A nanobody against Flavobacterium ribonuclease Z

The target was ribonuclease Z from Flavobacterium, possibly a single domain of it: MKVEAHGHTNILKDTQGDLTAFIMKVSHEHKSFSDKNLVVDLSAHQSLTKKHLIEFTPLCRMHSKGKKSFVIVCENVNFTEMPKELVVVPTRQEALDLIEMDEIERDLGF

The starting nanobody, numbered sequentially like the target, was: DVQLQASGGGSVQAGGSLRLSCVASQNIDDFPYMGWYRQVPGSQRERVALIGRRGTIYAGSVEGRFTISRDNAKNSIYLQMNNLKPEDSAVYYCRALLTIGYWGQGTQVTVSS

Co-folded model of the target and the binder:
């Protein structure tokens, strides 16, 4: 797992190719990440499905309790329906754009 | 399945104005964020403007010239583009975000010097 700091956001990239192990590692170490927004970068993975992305739901719920954003980066995703907690975008830049909006909305009392 | 229908593009001379519209197939109150992105050939789509429940964000290059707005009764967002410049020429895409993002079809904006 590679961690990149970007202001109020950590970008977590899976480098091992085992998505279940990645989720377990971030969940186990979550206290270390709970004070920042998270971008989970899955751009190195090919052929991810809705089933794969739904596995992030418990981690997303845990992170959102701290009122910090959780955004998944996954290219070539065409899903018709996801759990309402999961925000999926195709690029890191789009994830950072959405996180900027989240922070503004939270600052305005959202 | 969400459909986004973008319209209002066209050709104008520098200094001119256009208003883009995007109509959603469902109630836009369901989308925390909607907005406009633009793309020139060979580049990634770039953020132009986003609108949430209370806040807006603009790209620095368009701030003061463009205004994003929403009309929940018409399930629509708009981009009022004033004082257009040739560098604003691009395909403009509407975006809506719920659990995953949805894109509209692009609408071409061409600004002549």
């Amino acid at each position: 797992m590679k961690v990149e700091a970007h202001g109020h956001t950590n970008i977590l990239k899976d480098t091992q190719g085992d998505l279940t192990a990645f989720i377990m590692k971030v969940s186990h170490e979550h206290k270390s990440f709970s004070d920042k927004n998270l971008v989970v970068d899955l751009s190195a993975h090919q052929s991810l499905t809705k089933k794969h992305l739904i596995e992030f739901t418990p981690l997303c719920r845990m992170h959102s309790k701290g009122k910090k954003s959780f955004v998944i980066v996954c290219e070539n995703v065409n899903f018709t329906e996801m759990p309402k907690e999961l925000v999926v975008v195709p690029t890191r830049q789009e994830a950072l754009d959405l996180i900027e909006m989240d922070e503004i909305e939270r600052d305005l009392g959202f | 399945d969400v459909q986004l229908q973008a319209s209002g593009g066209g050709s104008v001379q520098a200094g001119g104005s256009l208003r883009l519209s995007c109509v959603a197939s469902q109630n836009i109150d369901d989308f925390p964020y909607m907005g406009w992105y633009r793309q020139v050939p060979g580049s990634q789509r770039e953020r132009v403007a986003l609108i949430g429940r209370r806040g807006t964000i603009y790209a620095g290059s368009v701030e003061g010239r463009f205004t994003i707005s929403r009309d929940n009764a018409k399930n629509s967002i708009y981009l009022q583009m004033n004082n257009l410049k040739p560098e604003d020429s691009a395909v403009y895409y509407c975006r809506a975000l719920l659990t995953i993002g949805y894109w509209g079809q692009g609408t071409q904006v061409t600004v002549s010097s």

All structures and outcomes described here were computed, not measured, and concern the predicted binding interface.

The first mutant carried Arg53→Lys in the binder's CDR2, where the arginine lay against target Phe110 and its backbone hydrogen-bonded to target Glu105. Per the model, the replacement probably did not alter affinity. Lysine kept the backbone bond but lost the Phe110 contact, suggesting that the main chain mattered more here. The starting design remained the incumbent, the best design so far.

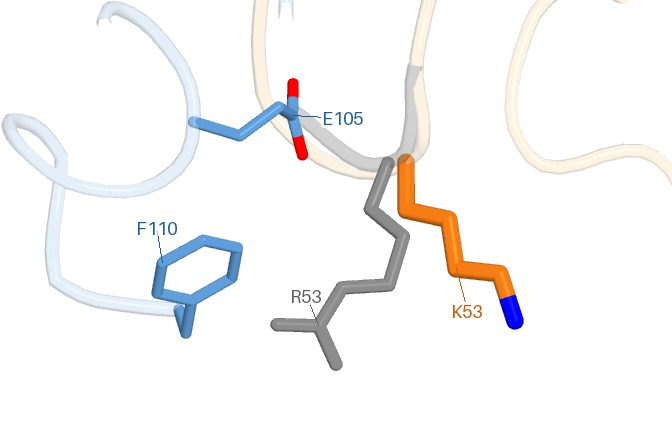
Arg53→Lys beside target Glu105 and Phe110, with the old side chain gray, the new one orange and target residues blue. Dashes in these pictures mark polar contacts in a single prediction; the text counts only contacts that most of the models share.

Thr99→Asn changed a CDR3 residue that rested on target Met82 and Lys84 and shared a main-chain hydrogen bond with Val88. In this model, the binder appeared better at binding the target. Asparagine preserved the Val88 bond and Lys84 contact while adding hydrogen bonds to the backbone of Met82, Pro83 and Leu86. Its longer, amide-tipped side chain seemed well matched to this loop's exposed peptide groups. The mutant became the incumbent.

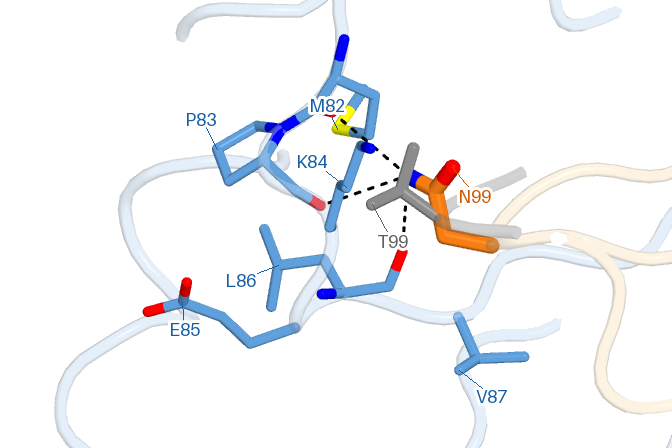
Thr99→Asn beside the target segment from Met82 to Val87.

Ile57→Pro altered a CDR2 side chain that lay across Glu100, Met101 and Ile104 of a target helix. Were it adopted, the target was predicted to be held far more weakly. No reliable complex emerged. Proline offers less hydrophobic reach and constrains the backbone, and either could have been responsible. Ile57 was kept.

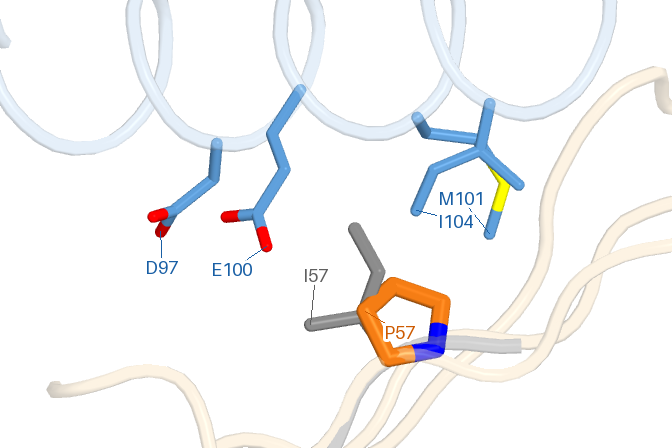
Ile57→Pro with target Asp97, Glu100, Met101 and Ile104.

Gly52→Leu added a side chain in CDR2 where the glycine only grazed target Met101 and Glu105. Predicted affinity was greatly diminished relative to the incumbent, and the binder could not be placed with confidence. The glycine's sparse contacts may have concealed a close approach to the helix that left no room for leucine. The mutant was discarded.

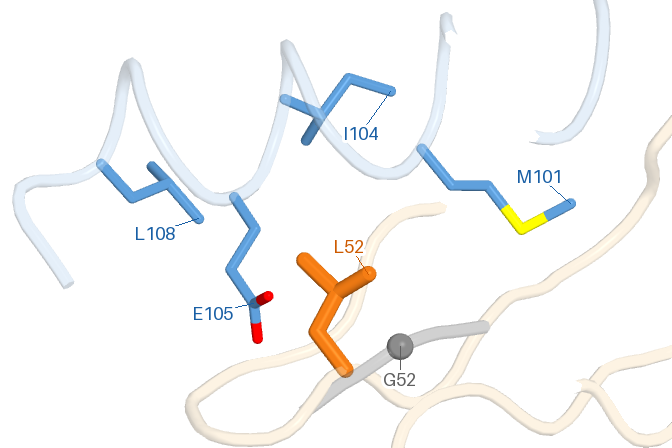
Gly52→Leu near target Met101, Ile104, Glu105 and Leu108.

Gly55→Arg, also in CDR2, replaced a residue whose backbone hydrogen-bonded to target Glu105. With this replacement, affinity was expected to fall sharply. The model found no convincing arrangement of the partners. Although a positive charge might seem suited to an acidic helix, the turn probably needed glycine's small size or backbone freedom. Gly55 stayed.

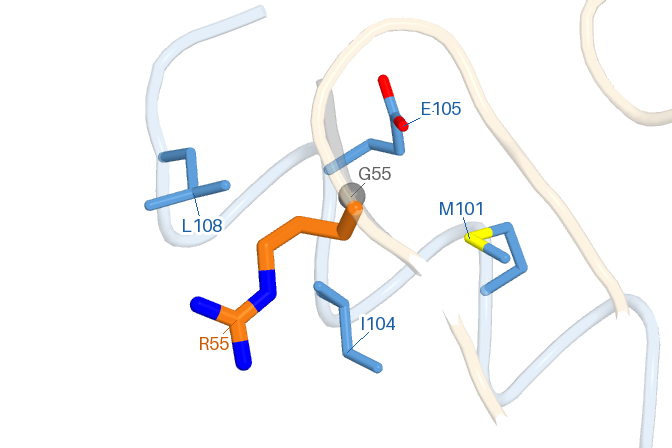
Gly55→Arg near target Met101, Ile104, Glu105 and Leu108.

Leu97→Glu changed a CDR3 residue in contact with target Leu98. Modelled binding deteriorated severely, leaving no dependable picture of the complex. A carboxylate would be costly to bury against leucine, and the acidic residues along the target helix may also have repelled it. The incumbent was unchanged.

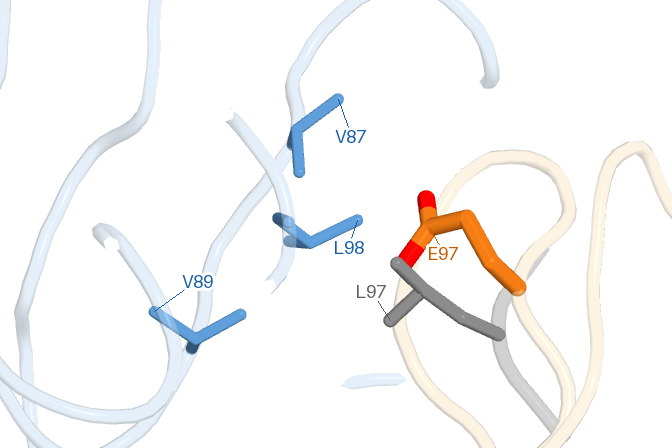
Leu97→Glu with target Val87, Val89 and Leu98.

The next mutant combined Tyr33→Arg/Ile57→Arg/Leu98→Gln. The binder's Tyr33, in CDR1, lay on target Leu98, Met101, Asp102 and Glu105 and hydrogen-bonded to Asp102. Its Ile57 covered target Glu100, Met101 and Ile104, while its own Leu98, in CDR3, had no consistent partner. Per the model, the combination probably lowered affinity, and its binding mode was uncertain. Placing charges on both sides of target Met101 was a plausible cause, but the replacements could not be judged separately. None was kept.

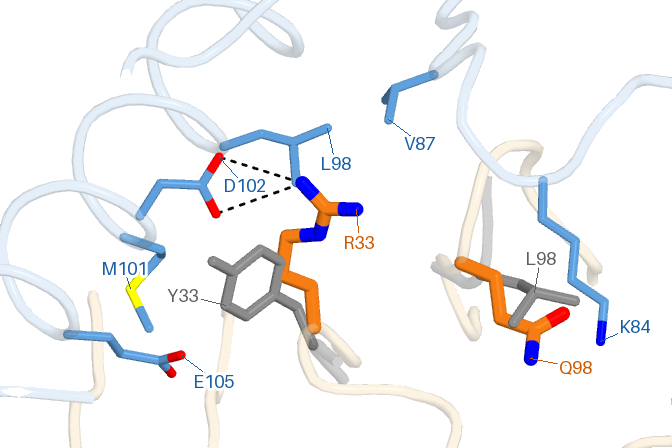
Tyr33→Arg and Leu98→Gln with target Lys84, Val87, Leu98, Met101, Asp102 and Glu105.

Ile57→Phe returned to the binder position facing target Glu100, Met101 and Ile104. In this model, the mutant appeared much worse at binding, with no well-defined complex. Since both proline and phenylalanine fared badly, hydrophobic character alone was evidently insufficient, and the site probably favored isoleucine's branched shape. The incumbent stood.

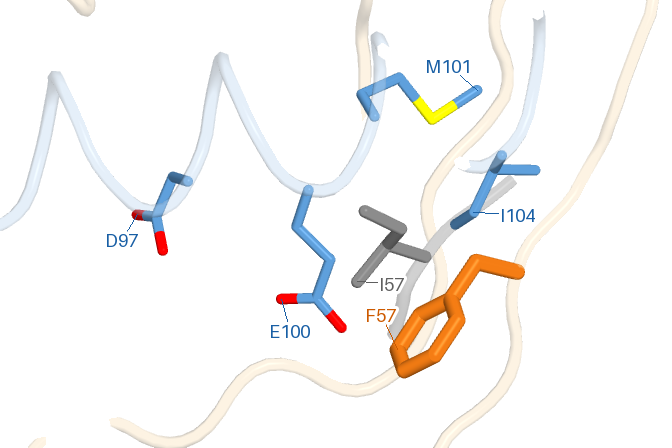
Ile57→Phe with target Asp97, Glu100, Met101 and Ile104.

Leu50→Tyr/Gly52→Pro/Ile57→Phe changed CDR2 more broadly. In the incumbent, Leu50 touched target Asp97, Gly52 skimmed Met101 and Glu105, and Ile57 rested on Glu100, Met101 and Ile104. Were these replacements adopted, the predicted hold on the target would be far weaker. No trustworthy placement was obtained. Phe57 had been damaging by itself, so the result said little about Tyr50 or Pro52. The set was dropped.

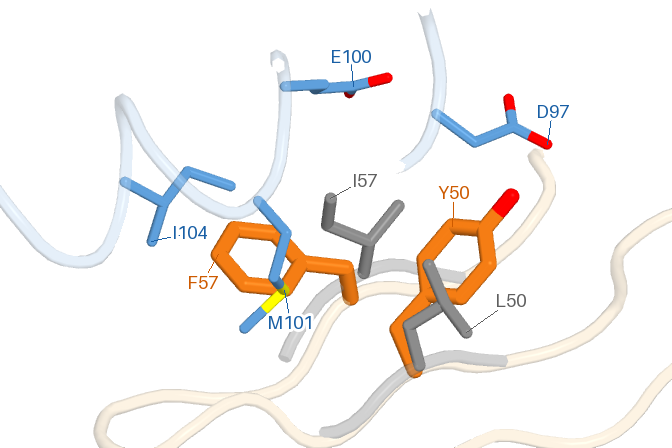
Ile57→Phe and Leu50→Tyr, laid onto the earlier design's pose, with target Asp97, Glu100, Met101 and Ile104.

Tyr33→Gly removed the binder side chain that spanned target Leu98, Met101, Asp102 and Glu105 and hydrogen-bonded to Asp102. Computed affinity was much reduced from that of the incumbent, and the position of the binder became unclear. Tyrosine offers both a broad ring for packing and a hydroxyl for hydrogen bonding, and glycine could presumably make up for neither. Tyr33 was retained.

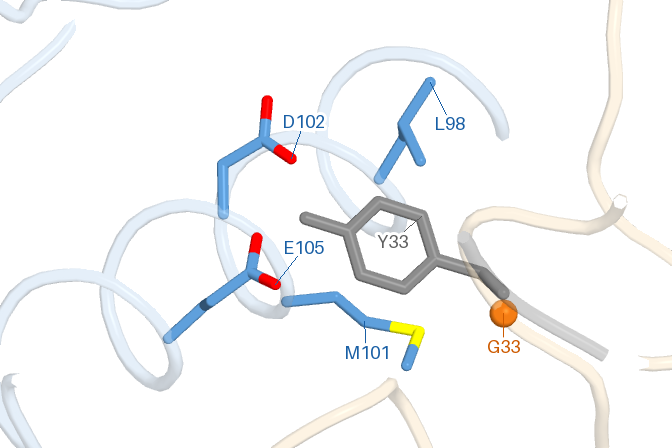
Tyr33→Gly with target Leu98, Met101, Asp102 and Glu105.

Gly52→Tyr put an aromatic ring at the binder position that lightly brushed target Met101 and Glu105. Affinity was expected to decrease steeply, and the model settled on no credible complex. Together with the leucine result, this suggested that bulk here crowded the helix or distorted CDR2. The glycine was kept.

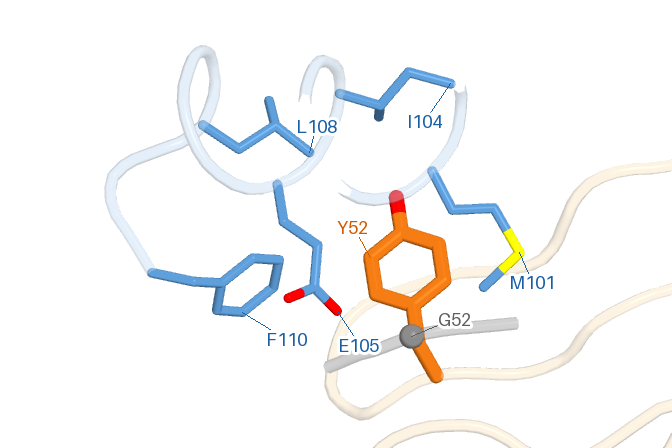
Gly52→Tyr near target Met101, Ile104, Glu105, Leu108 and Phe110.

Leu50→Ser shortened the CDR2 side chain that pressed on target Asp97. Predicted binding improved. Serine lay against target Met101 instead, and the binder's Tyr33 and framework Arg47 gained hydrogen bonds to the backbone of target Asp102 and Asp97, respectively. Binder Leu98 reached target Lys84, although framework Tyr37 lost a hydrogen bond to Asp97. A small polar residue may have relieved an awkward contact between leucine and a carboxylate, letting the helix settle closer. This mutant became the incumbent.

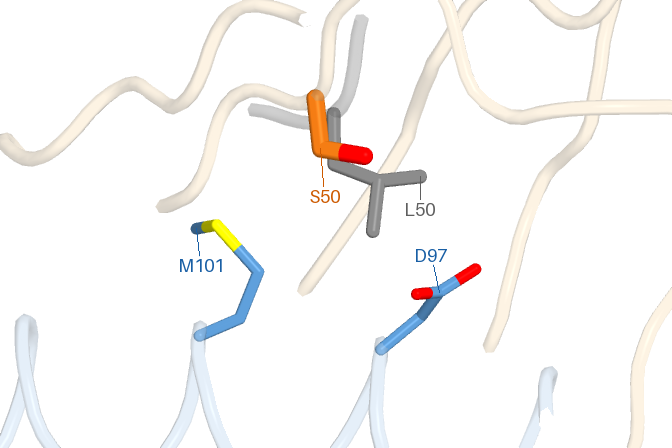
Leu50→Ser with target Asp97 and Met101.

Arg95→His replaced a CDR3 residue that formed a salt bridge with target Glu94. Per the model, it probably boosted affinity. Histidine made only slight contact with Glu94, while binder Tyr37 regained its bond to target Asp97 and binder Leu98 left target Lys84. The local contacts did not explain the gain, though the shorter side chain may have allowed better seating nearby. His95 was carried forward.

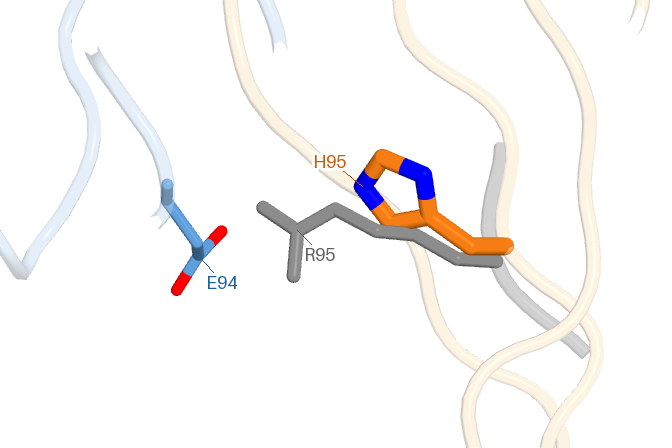
Arg95→His beside target Glu94.

Arg53→Ser revisited a CDR2 residue whose backbone bonded to target Glu105. In this model, the binder appeared no better or worse at binding. Serine kept that bond and added another to Glu105 through its hydroxyl. With arginine, lysine and serine all performing similarly, the position seemed tolerant provided the main-chain contact survived. The incumbent kept Arg53.

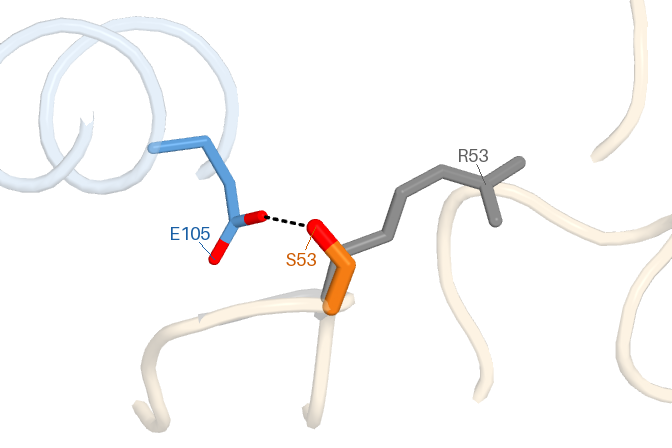
Arg53→Ser beside target Glu105.

Pro32→Ser/Arg54→Gly/Ile100→Phe touched every CDR. Pro32 had no persistent target contact, Arg54 lay on target Leu108 and Gly109 with its backbone bonded to Glu105, and Ile100 rested on target Phe79. With these adopted, the target was predicted to be held more tightly. Ser32 remained out of contact, Gly54 kept only the backbone bond, and Phe100 spread across target Val77, Asn78, Phe79, Met82 and Val88. Binder Asn99 now leaned on Met82, giving up its hydrogen bond to that residue and its contact with Lys84. The larger ring plausibly filled a mostly hydrophobic patch, but this mutant could not apportion the credit. All three replacements entered the incumbent.

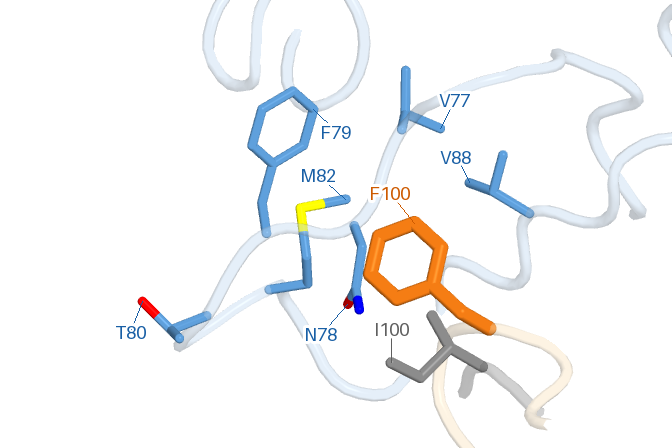
Ile100→Phe among target Val77, Asn78, Phe79, Thr80, Met82 and Val88.

Tyr33→Asn/Gly101→Asp/Tyr102→Arg followed. Binder Tyr33 covered target Leu98, Met101, Asp102 and Glu105, bonding to both the side chain and backbone of Asp102. In CDR3, Gly101 grazed target Val88 and Glu94, and Tyr102 grazed Asn78. Predicted affinity fell far below the incumbent's, with no reliable docking. Loss of the tyrosine ring may have sufficed, as with Tyr33→Gly, although an aspartate near target Glu94 could also have contributed. The mutant was set aside.

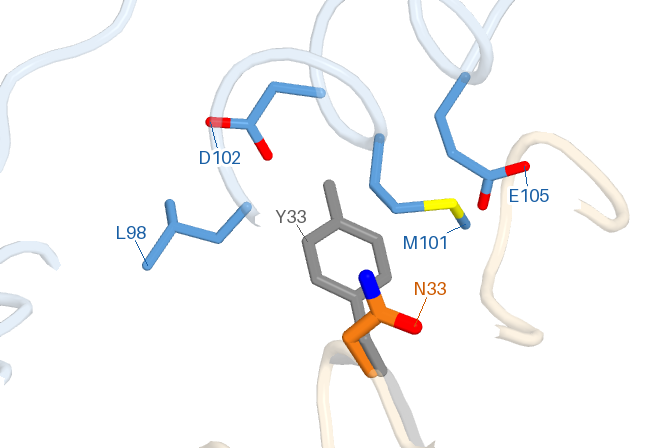
Tyr33→Asn, laid onto the earlier design's pose, with target Leu98, Met101, Asp102 and Glu105.

Gly54→Arg restored the original CDR2 residue where glycine hydrogen-bonded through its backbone to target Glu105. Affinity was expected to decrease. Arginine kept that bond and again touched target Leu108 and Gly109, but binder Arg53 lost its contact with target Phe110. Glycine may have let the turn sit more comfortably. This reversal isolated Gly54 as beneficial in the current background, and it was retained.

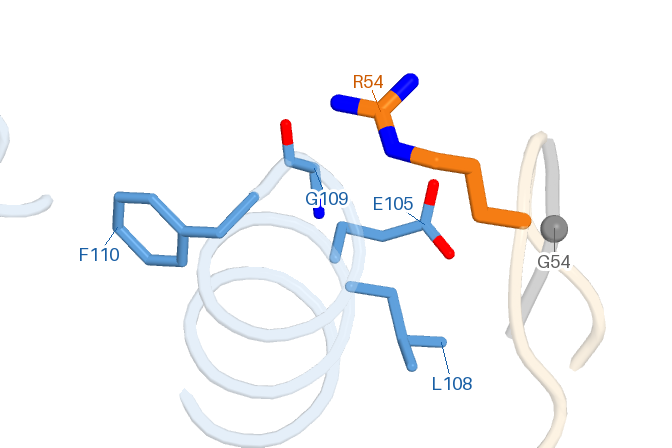
Gly54→Arg with target Glu105, Leu108, Gly109 and Phe110.

Tyr33→Arg/Leu98→Ile/Asn99→Asp altered CDR1 and CDR3. Binder Tyr33 lay on target Leu98, Met101, Asp102 and Glu105, with hydrogen bonds to Asp102, and binder Leu98 just reached target Val87. Asn99 touched target Met82 and bonded to the backbone of Pro83, Leu86 and Val88. Modelled binding deteriorated greatly, and no complex could be assigned with confidence. Besides the loss of the ring, aspartate lacks the amide hydrogens that asparagine can donate to backbone carbonyls, but the individual effects were unresolved. The incumbent remained.

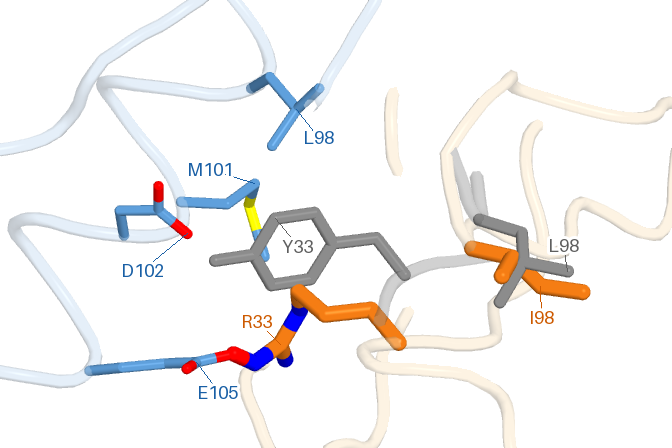
Tyr33→Arg and Leu98→Ile with target Leu98, Met101, Asp102 and Glu105.

The best design overall therefore carried Pro32→Ser/Leu50→Ser/Arg54→Gly/Arg95→His/Thr99→Asn/Ile100→Phe. It was predicted to bind far better than the starting nanobody, through a confidently modelled interface.

Its sequence was: DVQLQASGGGSVQAGGSLRLSCVASQNIDDFSYMGWYRQVPGSQRERVASIGRGGTIYAGSVEGRFTISRDNAKNSIYLQMNNLKPEDSAVYYCHALLNFGYWGQGTQVTVSS

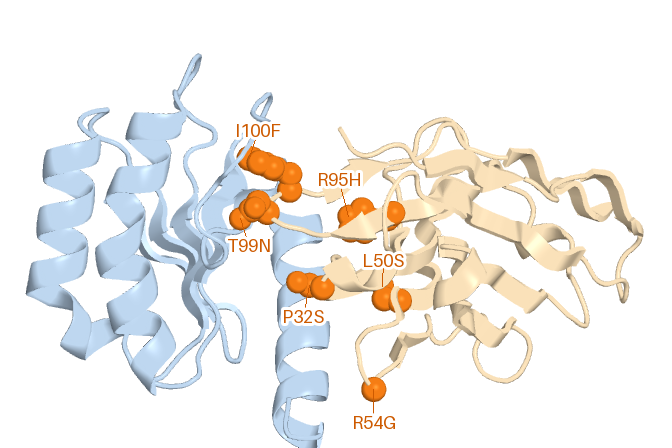
The whole final complex, with the target pale blue, the binder pale orange and side chains differing from the start shown as orange spheres.

The predictions favored a binder that engaged two neighboring target surfaces. Along the acidic helix, binder Tyr33, Ile57 and Leu97 covered the hydrophobic face formed by target Leu98, Met101 and Ile104, supplying a hydrogen-bonding aromatic ring, a branched aliphatic chain and a nonpolar partner, respectively. Around them, binder Tyr37 and Arg47 bonded to target Asp97, Arg47 formed a salt bridge with Glu100, and His95, in the final model, hydrogen-bonded to Glu94. Small residues were preferred in CDR2, with serine at 50 and glycine at 52, 54 and 55, while the backbone of residues 53 to 55 engaged target Glu105. The side chain at 53 was comparatively free to vary.

On the adjoining loop and strand, the predictions favored an amide at binder position 99 to bond with the target backbone. The best design also placed an aromatic ring at 100 against target Phe79, Met82 and Val88, though its benefit was never tested alone. They disfavored removing the ring at binder position 33, reshaping Ile57, adding bulk at the CDR2 glycines and putting an acid at 97. Despite the target's many carboxylates, no mutant that added an arginine was predicted to gain, and close fit appeared to count for more than extra positive charge.